Engineer: The target is a plasmid stabilization protein from Arcicella, or possibly one domain of it. Its site mixes greasy and charged side chains on strands with flexible-looking loops nearby. How does a small helical binder cover the hydrocarbon without stranding the polar groups?

The target sequence is MERILKNIELERAAEIAYDSLKESSRNEIENSLKSVLKNNNQQNIELLPVAGDPKEYYIMNVGIYKVIFEREPDMLHVHAILSGSFGR

The starting minibinder, 93 residues long, is SPEEILAGFSPAERAELAETILILLRFVKKVVSDPEQRIEMMRKIVPRFSEEVEAFYEANRELFEAYLKSDSGDTDALLEAVLARERAILAAQ

Computed backbone of the complex, before any changes:
Amino acid sequence: MERILKNIELERAAEIAYDSLKESSRNEIENSLKSVLKNNNQQNIELLPVAGDPKEYYIMNVGIYKVIFEREPDMLHVHAILSGSFGR
Amino acid sequence: SPEEILAGFSPAERAELAETILILLRFVKKVVSDPEQRIEMMRKIVPRFSEEVEAFYEANRELFEAYLKSDSGDTDALLEAVLARERAILAAQ
């Protein structure tokens, strides 16, 4: 698994979560983040409003996971990777 | 109601809900400095996850909001307090 992508940086908590995933899930998340950098597919992404903060925070759905990231002009900064589904 | 949504959740499943919320709390506390804005942001984020996460957050809202207002980064203590409260509530039912 390649942890560092050219323009994608994982916070420590997100890195720990990412490293704990099986390879197929890691690949799916990596590919989705690459697509965000290229502005190719944004249908699975929602802007998170933060009052009084000019930074853009997003939540993206990748399979059962939710990826919280911050977008800068040429960088994605991933804050969290969480399961959004609890099997019921 | 939160109680109806969470009915049948095992202690392990409740711990998973708590862990998910703790990660969100750490994120919000890191990116938002104003305590009241932290609370508002959590209220917007939590429903985006699931009905179960929202129910668990509402059931323990006072503990989670107290954490957001505090200077403490001790999520282990918060987790312990939340799960202890959950056990006490279930034992009373």

Analyst: Every structure and outcome here is computed, and none is measured. At the start, the binder's second helix lies across target Y57, I68, H79, L82 and F86. Its third helix and the following loop meet target E46, L48, P49, V50, I59 and K66. Each mutant is compared with the parent sequence, meaning the best design so far.

Engineer: What do the binder edits E16D and S50T do together?

Analyst: Computed binding is essentially unchanged. In the second helix, E16 only grazes target F86, while the shorter D16 rests against it. Loop residue S50 skims target G84 and F86, and T50 settles on G84. These small adjustments bring no net gain, so neither is kept.

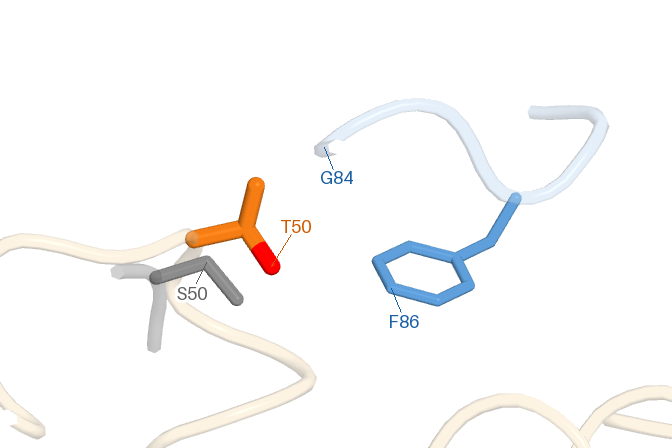
Binder edit S50T near target G84 and F86, with the old side chain gray, the new one orange and target residues blue. These views use one predicted model apiece and draw its polar contacts as dashes; the text follows the consensus of the predictions, so the two can differ.

Engineer: And L83E, in the binder's fifth helix?

Analyst: The predicted effect is neutral. Neither leucine nor glutamate has a lasting contact with the target from there. Binder R48 picks up a contact with target I59, but that is not enough to displace the parent sequence.

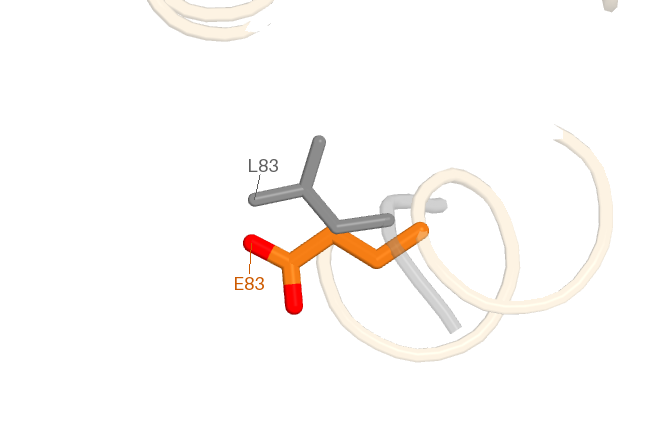
Binder edit L83E, with no target residue near enough to draw.

Engineer: What about D76E, in the same helix?

Analyst: The modelled interface is about as good as before. The edit keeps the charge and adds a methylene, and both side chains stay clear of the target. D76 remains.

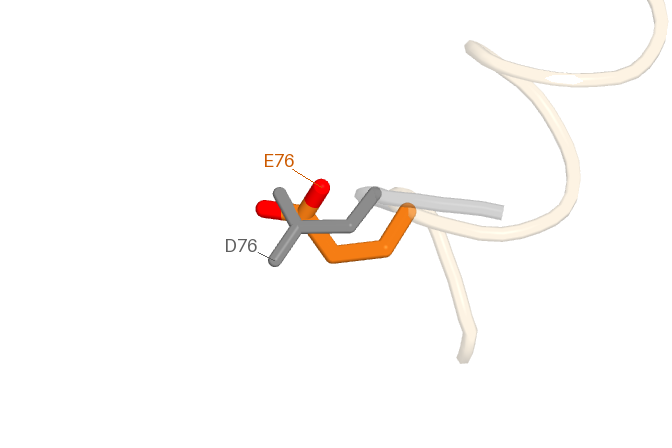
Binder edit D76E, too far from the target for any of its residues to appear.

Engineer: How does F49E fare?

Analyst: It is predicted to destabilize the complex severely. Binder F49, in the loop after the third helix, lies against target I59, K66 and L82, and with glutamate the binder has no reliable placement. Although a lysine is nearby, this patch probably wants a large nonpolar group, and a carboxylate would be costly to bury there.

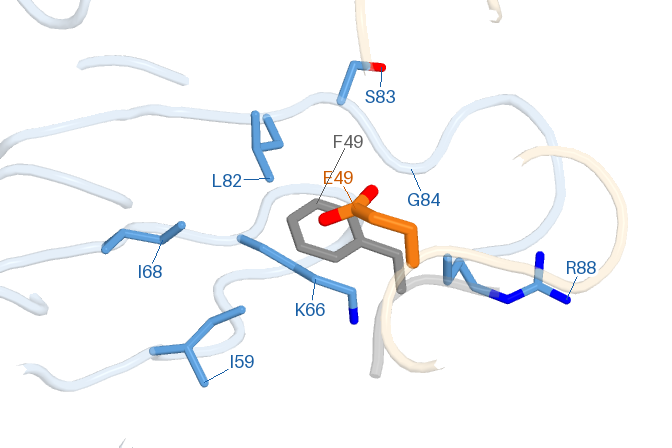
Binder edit F49E among target residues including I59, K66, I68 and L82.

Engineer: What happens with I45Y?

Analyst: Computed binding goes down sharply. From the third helix, I45 touches target L48. Tyrosine still reaches that leucine, but binder R48 loses its own contact with it. The bulky ring may crowd a spot that suits a compact aliphatic side chain, so I45 stays.

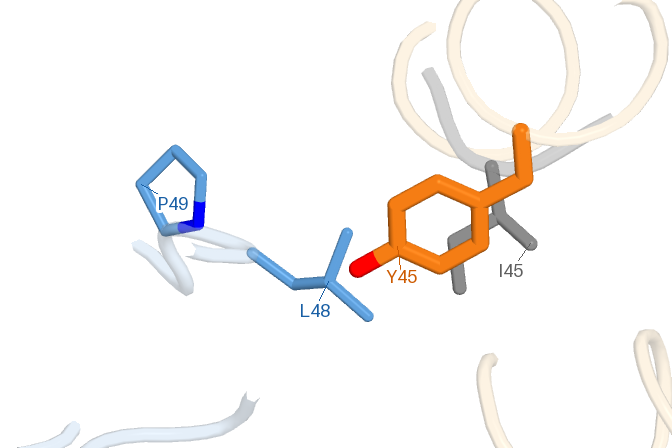
Binder edit I45Y beside target L48 and P49.

Engineer: And K44T, one residue earlier?

Analyst: This mutant is a better predicted binder and becomes the parent sequence. Lysine and threonine both lie against target P49, so the contacts alone don't explain the gain. A shorter, uncharged side chain may be a more economical partner for proline, which offers a lysine no charge to pair with.

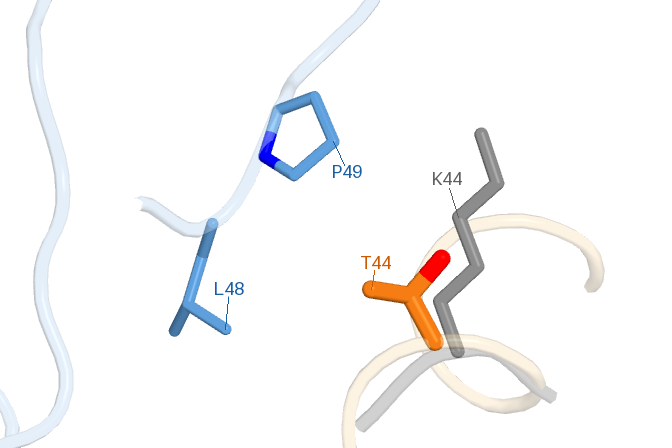
Binder edit K44T next to target L48 and P49.

Engineer: Does F9E change anything?

Analyst: The predicted effect is negative. Binder F9, in the loop between the first two helices, lies against R88 at the target's C-terminus. Glutamate might look like a partner for arginine, but it forms no persistent contact, and binder T20 also loses target F86. The ring seems to help hold the target's tail in place, and it stays.

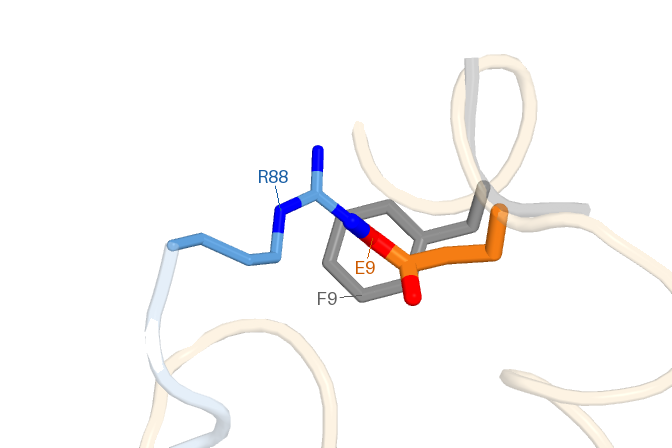
Binder edit F9E near target R88.

Engineer: What about F9G combined with Q37M?

Analyst: The modelled interface deteriorates, and both edits are dropped. In the third helix, M37 makes fuller contact with target A51 than glutamine does. However, G9 loses target R88, binder E13 loses its salt bridge to that arginine, and T20 again leaves F86. The resemblance to F9E points toward the missing ring, though the two edits aren't separated.

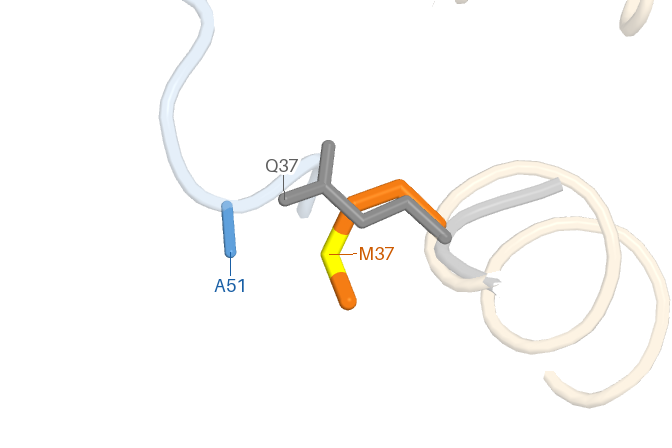
Binder edit Q37M beside target A51.

Engineer: And F9Y with R26A?

Analyst: Computed binding holds roughly level. Tyrosine keeps an aromatic ring against target R88, while position 26 in the second helix engages the target as neither arginine nor alanine. The pair is tolerated but is not carried forward.

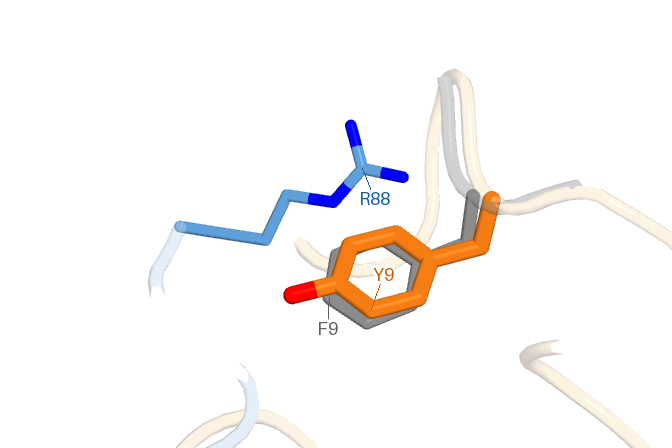
Binder edit F9Y alongside target R88.

Engineer: What comes of F27L plus F49K?

Analyst: That mutant is a far poorer predicted binder. In the parent sequence, F27 on the second helix covers target Y57, I68 and H79, and F49 covers I59, K66 and L82. With both rings replaced, no trustworthy binding pose emerges. Given F49E, a charge at 49 could be enough to cause this, so the cost of F27L itself is unknown. Both phenylalanines stay.

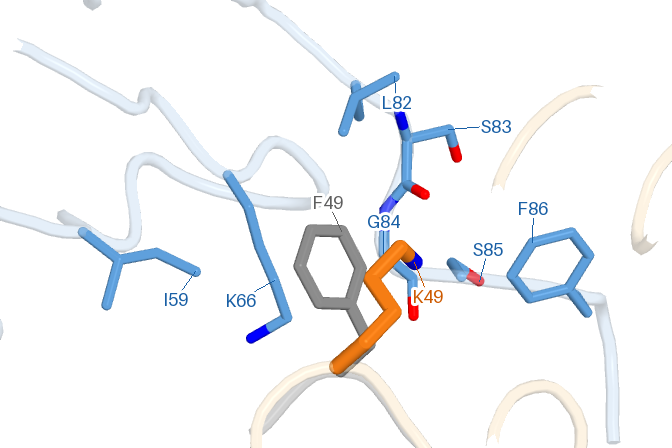
Binder edit F49K, overlaid on the parent sequence's pose, near target I59, K66, L82 and F86.

Engineer: What does S50P do?

Analyst: It is predicted to stabilize the complex, and it joins K44T in the parent sequence. Where serine only brushes target G84 and F86, proline sits firmly against both, and binder R48 gains packing with target E46. Proline offers a compact nonpolar ring and restricts the backbone, which may steady the loop that carries F49.

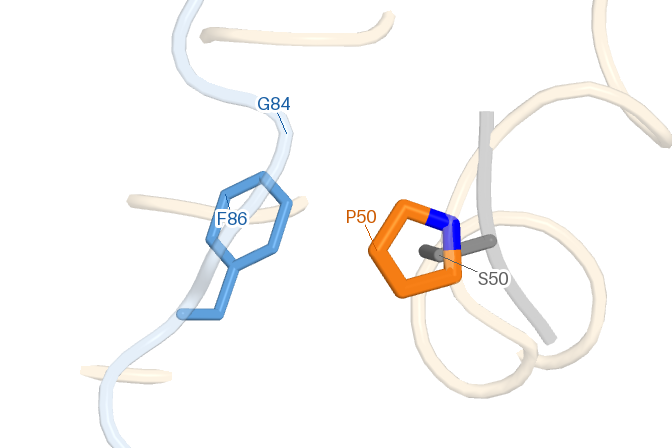
Binder edit S50P by target G84 and F86.

Engineer: And P50L at that same position?

Analyst: Computed binding goes down, so proline stays. Leucine touches the same target residues, G84 and F86, so hydrophobic contact alone seems insufficient. With threonine also bringing no gain in its earlier pairing, the likely advantage is proline's particular shape or rigidity.

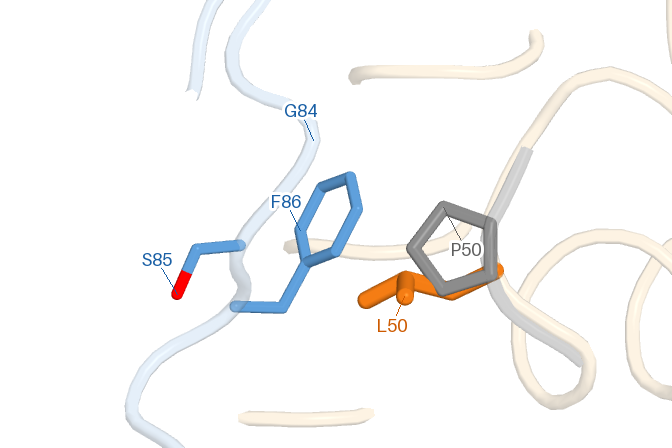
Binder edit P50L near target G84, S85 and F86.

Engineer: How about R48K together with L83E?

Analyst: The modelled interface improves, and both edits enter the parent sequence. At the end of the third helix, K48 preserves arginine's salt bridge to target E46, its contact with target L48 and its backbone hydrogen bond to K66. It also lies against I59. Binder E83 stays away from the target.

Contacts with the target's tail change too. Binder G8, F9 and E13 release R88, F9 and E13 move onto F86, and E16 hydrogen-bonds to the backbone of G87. Since L83E alone is neutral in an earlier background, the slimmer lysine is the likelier contributor, but it is never tested alone.

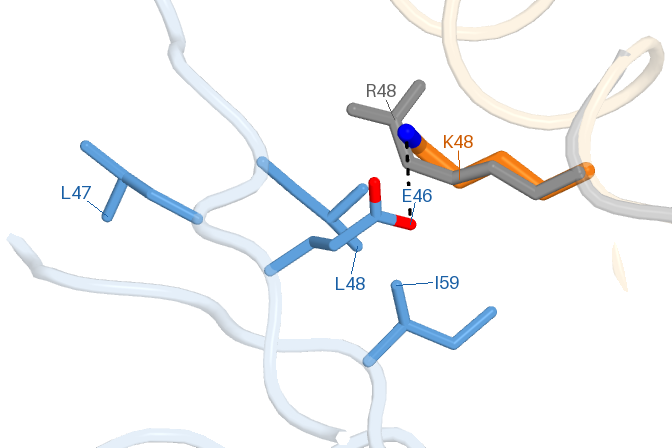
Binder edit R48K with target E46, L47, L48 and I59.

Engineer: What does F9Y do by itself in this background?

Analyst: Here the predicted effect is negative, and F9 is retained. Phenylalanine now rests on target F86. Tyrosine touches both F86 and R88, while binder E16 loses its hydrogen bond to G87. The added hydroxyl may favor a less suitable arrangement of the tail. The earlier neutral result involves R26A and different tail contacts, so it need not transfer.

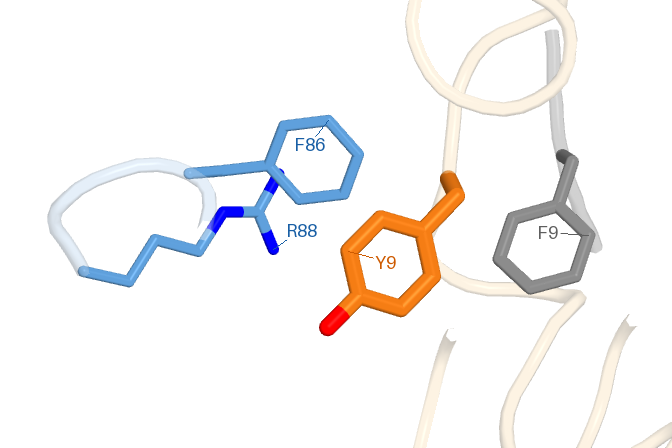
Binder edit F9Y with target F86 and R88.

Engineer: And T20V, in the second helix?

Analyst: It makes a poorer predicted binder, so threonine stays. By now T20 has only glancing contact with target L82, and valine merely skims L82 and S83. The hydrogen bond from binder E16 to target G87 disappears. Exchanging a hydroxyl for a methyl buys little packing, and this edge may prefer a polar group, though the contacts don't settle the cause.

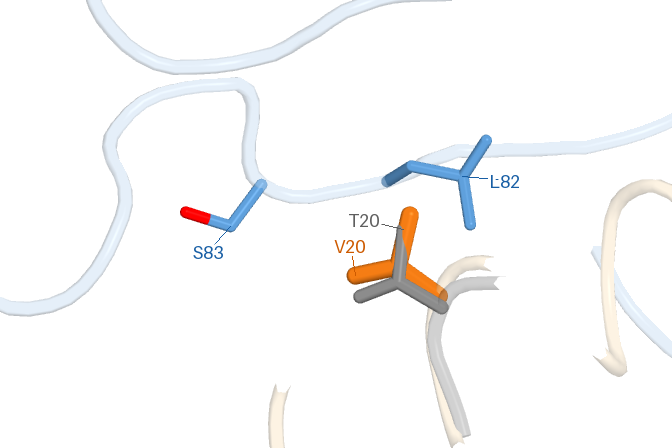
Binder edit T20V near target L82 and S83.

Engineer: What is the result of K30V?

Analyst: Computed binding falls steeply. Binder K30, further along the second helix, hydrogen-bonds to target H79, and in the starting design it also pairs with target E11. Valine is short, has no side-chain donor and loses touch with the target. Reach and polarity both seem to matter beside F27, so the lysine is kept.

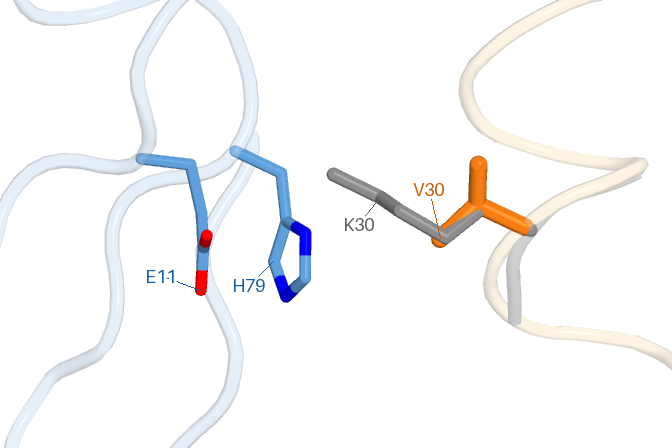
Binder edit K30V with target E11 and H79.

Engineer: And T44I?

Analyst: The predicted effect is negligible, and T44 remains. Threonine now only brushes target L48 and P49, whereas isoleucine makes firmer contact with P49. Either uncharged, branched residue appears acceptable. The bond from binder E16 to target G87 is lost here too, which cautions against blaming that bond alone for the F9Y and T20V results.

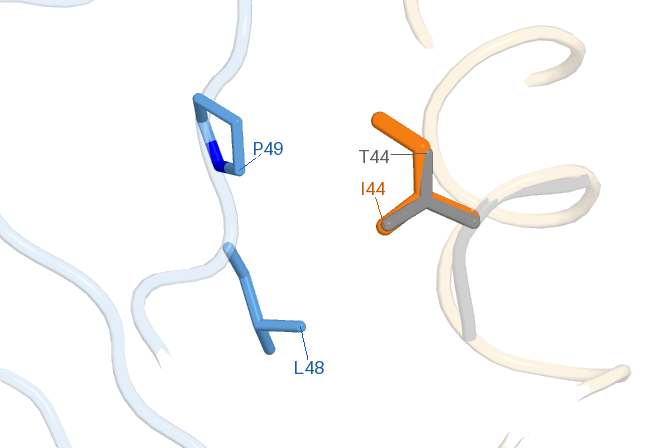
Binder edit T44I beside target L48 and P49.

Engineer: Which design comes out best overall?

Analyst: The one carrying K44T, R48K, S50P and L83E. It is a far better predicted binder than the starting design, and its interface is modelled with confidence.

Its sequence is SPEEILAGFSPAERAELAETILILLRFVKKVVSDPEQRIEMMRTIVPKFPEEVEAFYEANRELFEAYLKSDSGDTDALLEAVEARERAILAAQ

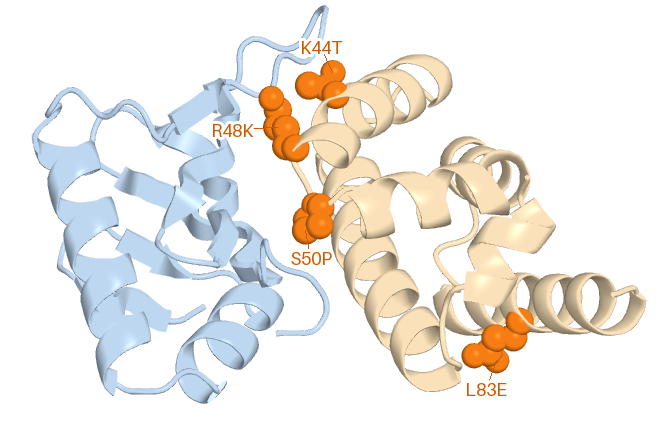
The whole final complex, with the target pale blue, the binder pale orange and side chains that differ from the start shown as orange spheres.

Engineer: So what does this target want from a binder?

Analyst: The predictions favor nonpolar cover for its strands. Binder F49 lies over target I59, K66 and L82, and a compact I45 meets target L48. Binder F27 covers Y57, I68 and H79, with I23 and L24 on L82, although none of those is tested alone. Around that core, they favor long polar side chains: K30 for target H79, and a positive residue at 48 for target E46, probably best as lysine.

At the target's loops, they favor phenylalanine at binder position 9 and proline at 50, both against F86, along with threonine at 20 and an uncharged, branched residue at 44 near P49. They argue against a charge at 49, tyrosine's bulk at 45, a short hydrophobe at 30 and removing the ring at 9. Extra contact is not enough in itself, since tyrosine at 9 touches more of the target than phenylalanine yet lowers computed binding.